# Mutating a minibinder against CcmA

This site asks a binder to satisfy several kinds of chemistry at once. It offers a strand edge with backbone groups available for hydrogen bonding, methionine and valine side chains to bury, and glutamates close by that are costly to strip of water. The target is the cell shape determination protein CcmA from Pseudomonadota. All structures and binding outcomes here were predicted from modelled complexes, and none was measured.

Target sequence: MWGNSKKGKVGKIQTLIGHGTEIKGDISFVSGLHLDGSIEGNLLAAEGAQGVVIISEQGQVSGDVHVPYLILNGTVNGDVHVSERIELHQKARVNGNVYYNLMEMSVGAEINGNMVHKKPLQSPRLEHDKDKKTKAETSISAKPAS

Starting minibinder, 66 residues: SDPSNPEKPAEPPYSKKIKKFEKFLKKNGIKYKKFERERDGKNEIYFALDADQEDMKKINKFLKKQ

In silico complex, binder last:
């Protein structure tokens, strides 16, 4: 049924990239991904993906990361775009910018770049979608008020 | 018979780093929530940050000085 026999801790991790594995190229995925190896390329969640990406202490990405949920305790050499929530653990290292909606961090994380808050669009799914691009830019422009 | 810490000029303990960071956030008027989260049987302290871009630059600078 479900693979509860092992740990039953997290939802389904569909992709595991183990220690010592090196991938060259972009990786696209739709479910949870756990990285203990290295990627030379971008790590890209598919449209509408809701899986968690876990980059462990041994995990490394040389390229950009675009995901909805990120638990980071390893290294990203590039920019990080997290549309929902990022958790920066004690050994997290990002050499690039981090664009986030919700951020939770432990002391010890290092970001060698800017941490830029990107508010999500208000959820206009029921009402009006025609001017999404204008609304998105307006939301970003209105952020300097604080 | 306690050789755990005789007289080493070690880095401050992690709890002290957390207190320094919390003081920094308060001193700069940066809103945050401090909470604990259990991962792998280990409780760690996290900060949910509500900071604008200028404040995030100050945070980043503070963290690099550690």
């Amino acid at each position: 049924m479900w693979g509860n026999s092992k740990k039953g801790k997290v939802g389904k991790i569909q992709t595991l990239i183990g220690h010592g594995t090196e991938i060259k190229g972009d990786i696209s995925f739709v479910s949870g991904l756990h990285l203990d190896g290295s990627i030379e390329g971008n790590l890209l969640a598919a449209e509408g993906a809701q899986g968690v990406v876990i980059i462990s202490e041994q995990g490394q990405v040389s390229g950009d990361v675009h995901v909805p949920y990120l638990i980071l305790n390893g290294t990203v050499n590039g920019d990080v775009h997290v549309s929902e929530r990022i958790e920066l653990h004690q050994k997290a290292r990002v050499n690039g910018n981090v664009y986030y909606n919700l951020m939770e961090m432990s002391v010890g994380a290092e970001i060698n770049g800017n941490m830029v808050h990107k508010k999500p669009l208000q959820s206009p799914r029921l009402e009006h979608d025609k001017d999404k691009k204008t609304k998105a830019e307006t939301s970003i422009s209105a952020k300097p008020a604080s | 018979s306690d050789p755990s810490n005789p007289e080493k000029p070690a880095e401050p303990p992690y709890s002290k780093k957390i207190k320094k960071f919390e003081k920094f956030l308060k001193k700069n008027g940066i809103k945050y929530k401090k909470f604990e989260r259990e991962r792998d049987g280990k409780n760690e302290i996290y900060f949910a940050l509500d900071a604008d871009q200028e404040d995030m630059k100050k945070i980043n600078k503070f963290l690099k000085k550690q």

At the start, the binder's second strand paired with the target through backbone hydrogen bonds from I45, F47 and L49 to target S106, M105 and M103. Its first helix covered target V107, and its second lay along target I111 to M115. Each candidate was made from, and compared with, the best design so far, called the template.

## F21->V

Binder F21, in the first helix, rested against target V107. In the F21->V variant, predicted recognition of the target was poorer, and the template stayed. The complex could not be modelled with confidence, so a lack of reach in the shorter valine is only a possible explanation.

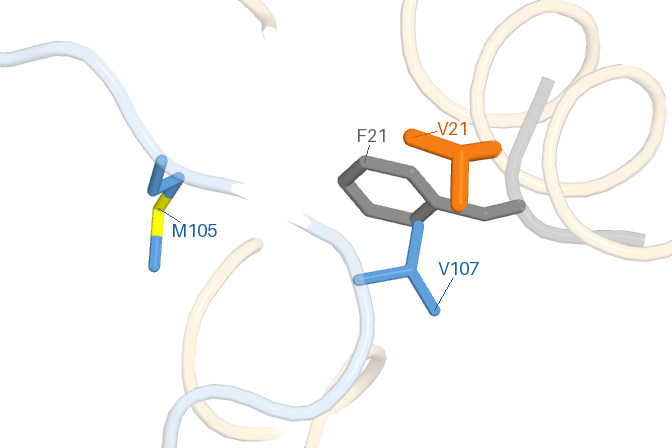
F21->V beside target M105 and V107, with the old side chain gray, the new one orange and target residues blue. Dashes in these pictures mark polar contacts in a single prediction; only those that persist from model to model count as bonds in the text.

## K17->E

Binder K17, in the same helix, only grazed target V107. The computed effect of K17->E was to reduce target engagement, and the mutation was dropped. Glutamate actually made fuller contact with V107, so the contacts don't explain the loss. A carboxylate may be an uncomfortable neighbor for this nonpolar patch.

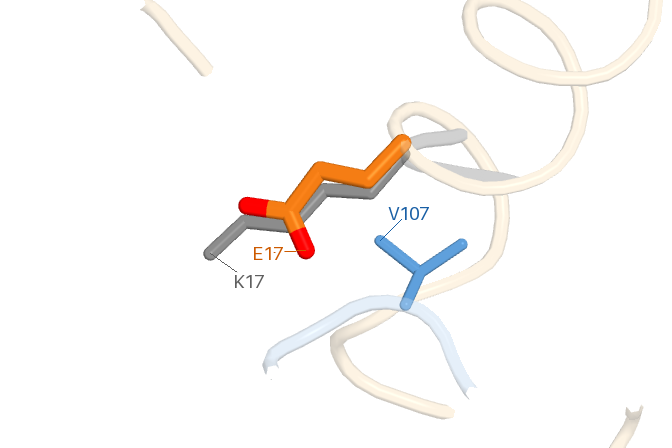
K17->E beside target V107.

## F35->Y/D52->V

Binder F35, on the first strand, leaned on target E104, while loop residue D52 had no lasting contact. This candidate's predicted binding underperformed the template's, and neither mutation was kept. With no reliable model of the complex, the added hydroxyl and the lost loop charge both remained suspects.

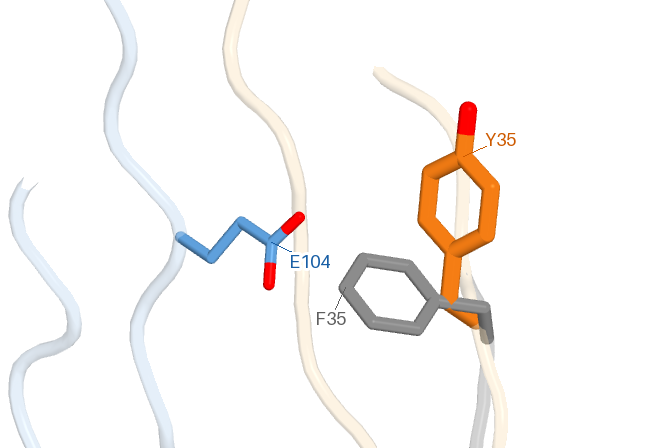
F35->Y beside target E104.

## D40->E/A48->R

Binder D40 sat in a loop without steady target contact, and A48, on the pairing strand, just brushed target M103 and E104. After D40->E/A48->R, the binder was predicted to hold the target more tightly, and this became the template.

R48 lay against target L102 and E104 and formed a salt bridge with E104. E40 still made no steady contact, and binder M56 lost touch with target Y100. Pairing a long, positive side chain with the glutamate is the likeliest source of the gain, although arginine was never tried alone.

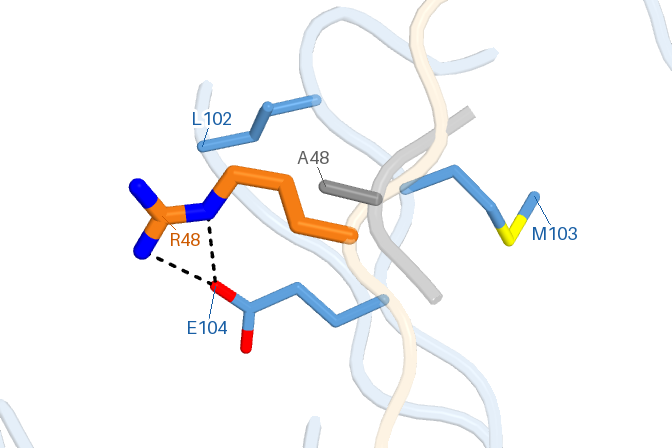
A48->R with target L102, M103 and E104.

## L49->I/Q53->D

Binder L49 shared a backbone hydrogen bond with target M103 and touched M105. Q53, in the second helix, skimmed target M115 and V116. In the double variant, modelled recognition was better, and both mutations were carried forward.

I49 kept leucine's contacts, while D53 extended its light touch to target H117. Binder I59 now met target M105, and binder R39 shifted from target H89 to I71. Isoleucine suits strands and aspartate suits the start of a helix, so either could have helped seat the binder.

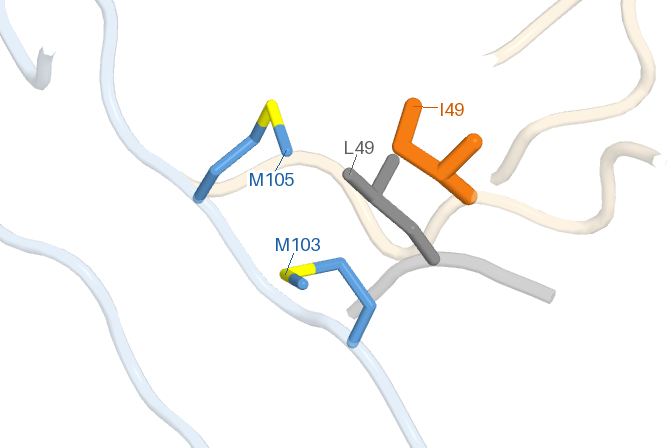
L49->I with target M103 and M105.

## R39->M/I59->V

Binder R39, on the first strand, touched target I71 and formed a salt bridge with E87. I59, in the second helix, rested on target M105. Predicted engagement with R39->M/I59->V was comparable to the template's, so the template stood.

M39 gave up the salt bridge and settled against target H89, while the shorter V59 scarcely reached M105. Binder Y14 gained a hydrogen bond to the target V107 backbone. The two mutations could each have been neutral, or could have cancelled out.

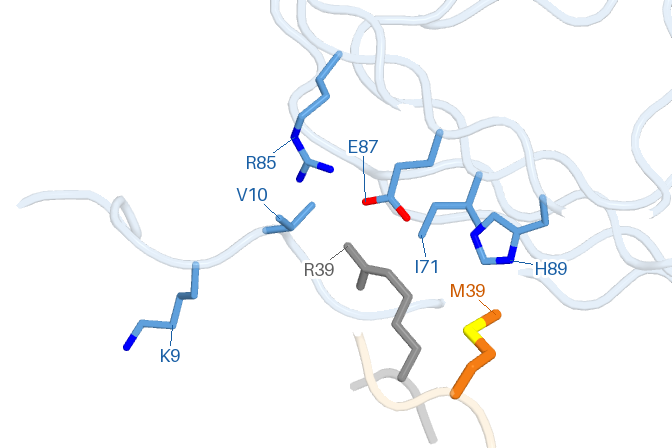
R39->M with target residues including I71, R85, E87 and H89.

## D53->Y

Binder D53 lightly touched target M115, V116 and H117. The D53->Y variant's computed binding fell far short of the template's, and aspartate stayed.

Tyrosine lay against target N114 and hydrogen-bonded to it, and binder A51 gained a backbone hydrogen bond to target Y100. However, binder N60 lost both its bond to the target G113 backbone and its contact with M115. The bulky ring probably displaced the second helix, costing more than the new contacts returned.

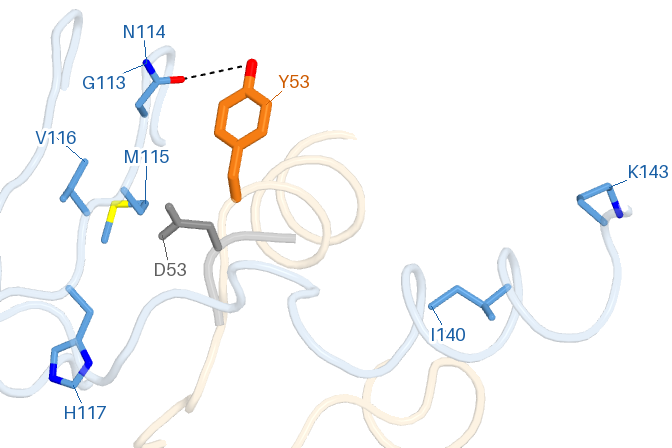
D53->Y with target residues including G113, N114, M115, V116 and H117.

## Y46->M

Binder Y46, on the pairing strand, hydrogen-bonded to target H89 and lay against H89, M105 and S106. After Y46->M, the binder was expected to grip the target more tightly, making this the new template.

Methionine gave up that hydrogen bond and spread across target E87, H89, E104 and M105. Binder Y14 also bonded to the target V107 backbone. A flexible chain plausibly fitted this uneven surface better than a rigid ring, and an exposed hydrogen bond can be cheap to lose because water replaces it.

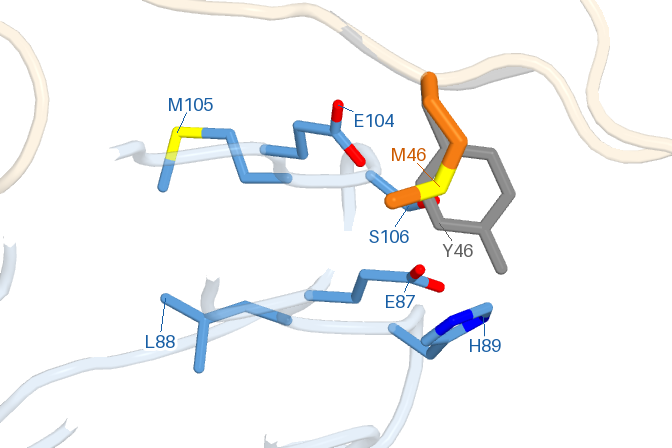
Y46->M with target E87, H89, E104, M105 and S106.

## R39->M

Binder R39 still touched target I71 and paired with E87. With R39->M alone, predicted recognition was better, and methionine joined the template.

M39 nestled against target I71, N73 and H89. Neighboring binder E40 now reached target S56 and hydrogen-bonded to the E57 backbone, despite their like charges. Closer seating of this strand and loop apparently outweighed the lost salt bridge. The earlier tie might mean that I59->V masked a benefit, but that candidate also still had Y46.

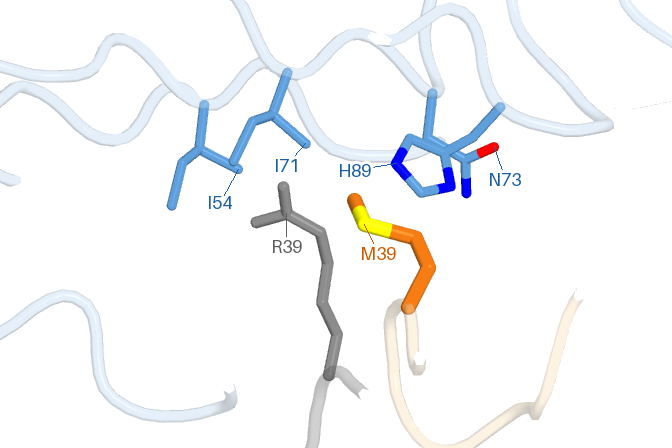
R39->M with target I54, I71, N73 and H89, the old binder overlaid on the new pose.

## S1->N/E7->I

Binder S1 and E7, in the N-terminal tail, had no stable target contacts. The effect of S1->N/E7->I on computed engagement was negligible, and neither was kept. The replacements also stayed clear of the target. Binder Y14 gained a hydrogen bond to target Q90, while binder K64 lost one to target N112.

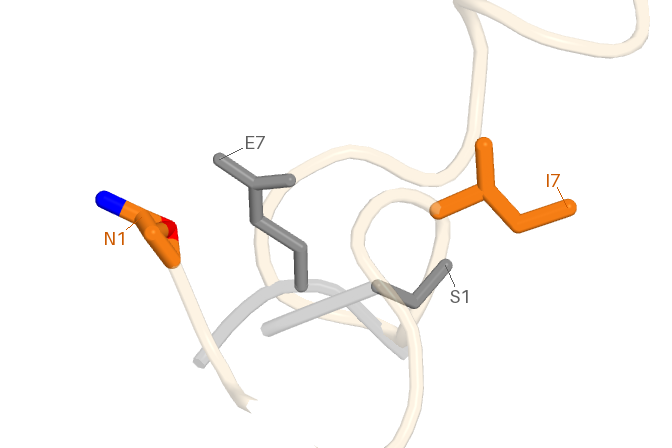
S1->N/E7->I, with the old binder overlaid on the new pose and no target residue near enough to draw.

## F21->Y/E40->N

Binder F21 covered target V107. E40 touched target S56 and hydrogen-bonded to N73 and the E57 backbone. This candidate underperformed the template in predicted binding and was discarded.

Y21 kept the V107 contact, but N40 made no steady contact, and binder M39 lost target N73. The shorter, neutral asparagine probably failed to hold the loop down, though a cost from tyrosine's hydroxyl could not be excluded.

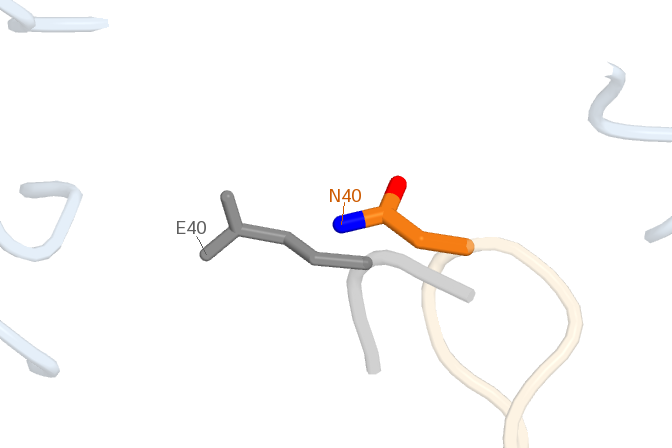
E40->N, with the old binder overlaid on the new pose and no target residue within drawing range.

## K8->R

Binder K8 was another tail residue with no persistent contact. After K8->R, the modelled hold on the target was about as tight as before, and lysine stayed. Arginine preserved the charge and likewise found no partner.

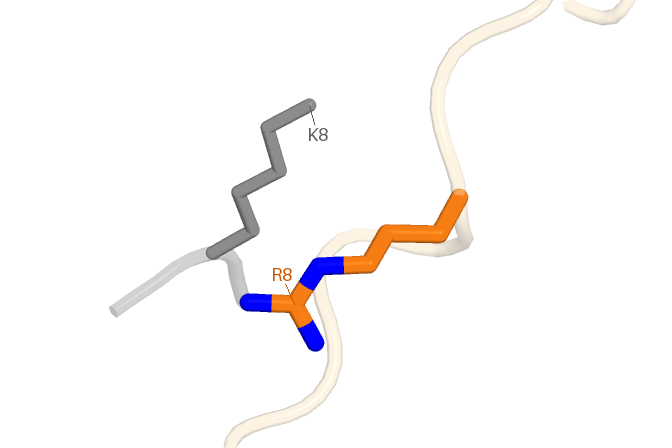
K8->R, with the old binder overlaid on the new pose and no target residue close enough to show.

## Y14->M/Y32->F

Binder Y14, in the first helix, by now only brushed target Q90, and Y32, on the first strand, had no steady contact. Predicted recognition was intact in this variant, and the template was retained. M14 reached target V107, while F32 stayed off the interface. The extra nonpolar contact brought no evident net benefit.

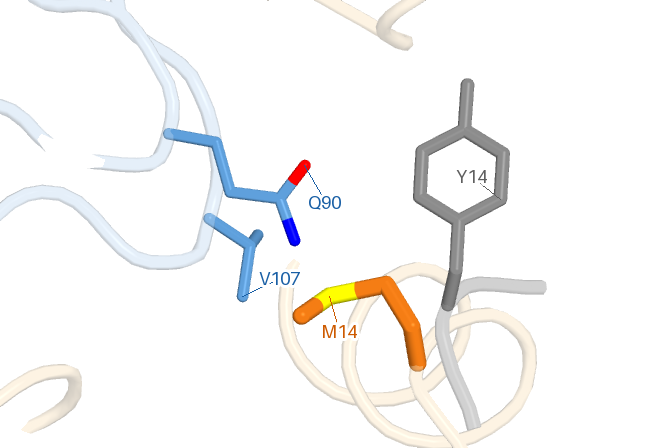
Y14->M with target Q90 and V107.

## E38->Q/I49->L

Binder E38, on the first strand, did not engage the target, while I49 bonded to the target M103 backbone and touched M105. With E38->Q/I49->L, computed engagement was comparable to the template's, and neither was adopted.

Q38 found no partner, and leucine reproduced isoleucine's contacts. Position 49 seemed to accept either isomer, which hints that Q53->D drove their earlier joint gain, though the surrounding sequence had since changed.

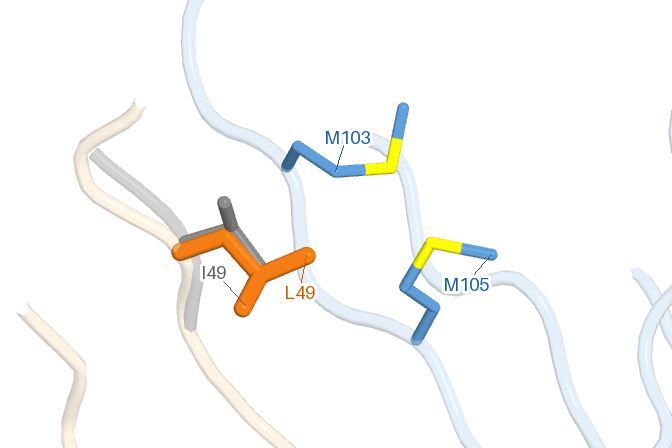
I49->L with target M103 and M105.

## Y14->M

This candidate changed only binder Y14, with its glancing contact to target Q90. Its predicted binding paralleled the template's, so tyrosine remained. M14 touched target Q90 and V107, binder R37 gained contact with target H89, and the K64 hydrogen bond to target N112 disappeared. This edge of the interface appeared tolerant.

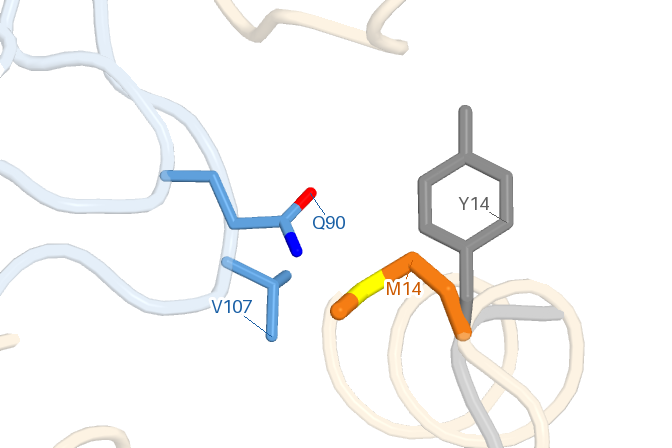
Y14->M on its own, with target Q90 and V107.

## I18->S

Binder I18, in the first helix, rested against target V107. After I18->S, the binder was predicted to hold on about as tightly, and the template stood.

Serine hardly reached V107, but binder F21 gained contact with target M105, perhaps compensating. Binder R37 again met target H89, and binder K64 again lost its bond to N112.

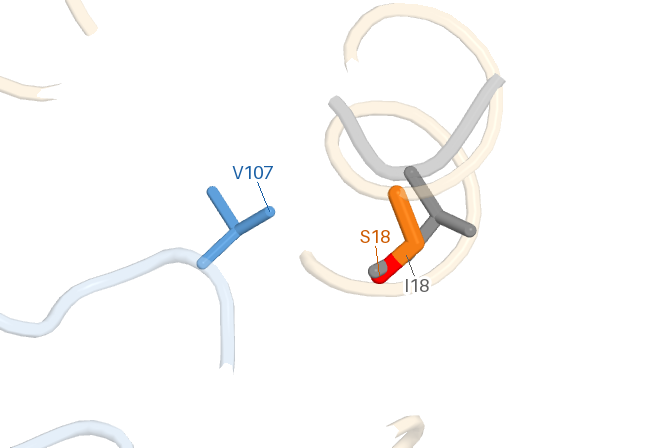
I18->S beside target V107.

## I45->S

Binder I45, on the pairing strand, hydrogen-bonded to target S106 through its backbone. In the I45->S variant, modelled recognition was intact, and isoleucine stayed. Serine kept the same bond, as expected for an interaction that does not use the side chain.

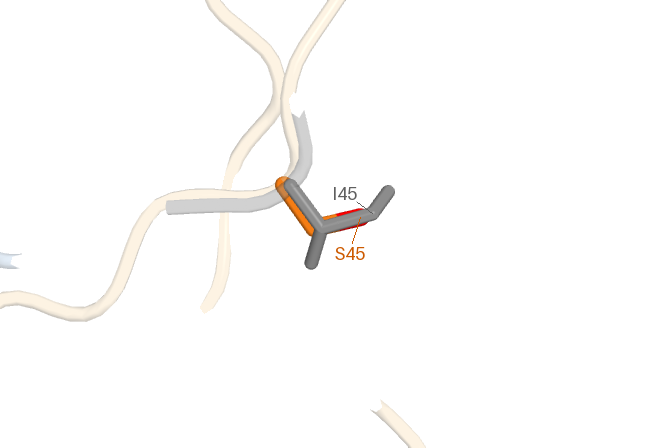
I45->S, with the old binder overlaid on the new pose and no target residue near enough to draw.

## I45->L

Here binder I45, with its backbone bond to target S106, became leucine. Predicted engagement was comparable to the template's, which was retained. The backbone bond survived, binder R37 touched target H89, and binder K64 lost its bond to N112. That bond had now vanished in several neutral candidates, suggesting it contributed little.

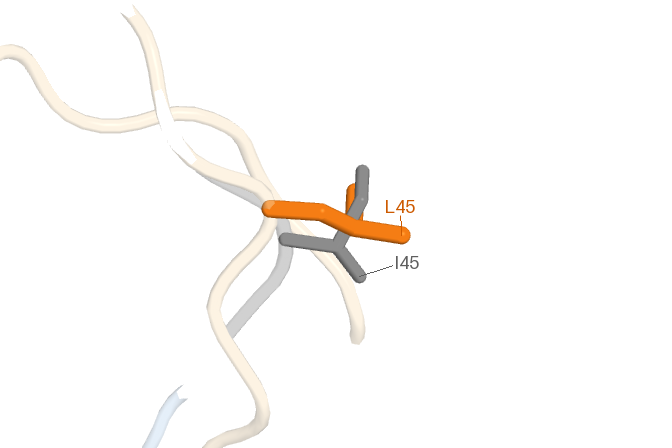
I45->L, with no target residue close enough to show.

## The best design and what the predictions favor

The best design was the template established by R39->M alone, carrying R39->M/D40->E/Y46->M/A48->R/L49->I/Q53->D. Its interface was modelled with confidence, and its predicted binding was far better than the starting design's.

Final sequence: SDPSNPEKPAEPPYSKKIKKFEKFLKKNGIKYKKFEREMEGKNEIMFRIDADDEDMKKINKFLKKQ

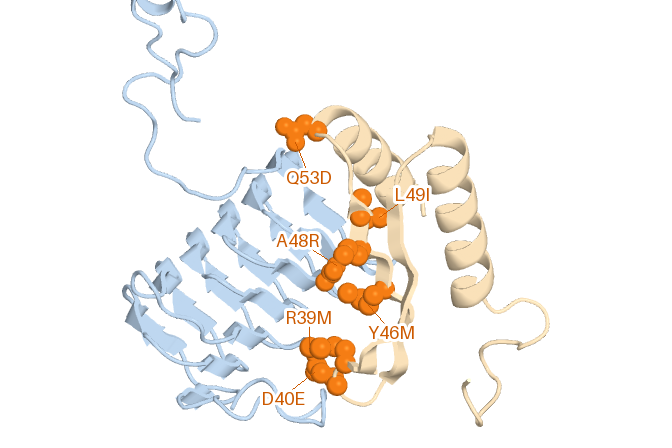
The final complex, with the target pale blue, the binder pale orange and side chains that differ from the start as orange spheres.

The predictions favor a binder strand whose backbone, at positions 45, 47 and 49, pairs with target S106, M105 and M103. Along it, they favor flexible methionine at 46, isoleucine or leucine at 49, and probably arginine at 48, joining binder R37 at target E104. Methionine at binder 39 suits target I71, N73 and H89, and glutamate at 40 appears to secure the adjoining loop.

On the flanks, the models favor phenylalanine at binder 21 over target V107, and a second helix that keeps M56, I59 and L63 against the target's methionines and N60 bonded to its backbone. A small polar residue such as aspartate suits binder 53. The tail positions tested and the side chains at 14, 18 and 45 look forgiving.

Above all, the predictions argue against tyrosine's bulk at binder 53. They also disfavor valine at 21, glutamate at 17, and the pairs F35->Y/D52->V and F21->Y/E40->N, whose individual effects remain unresolved.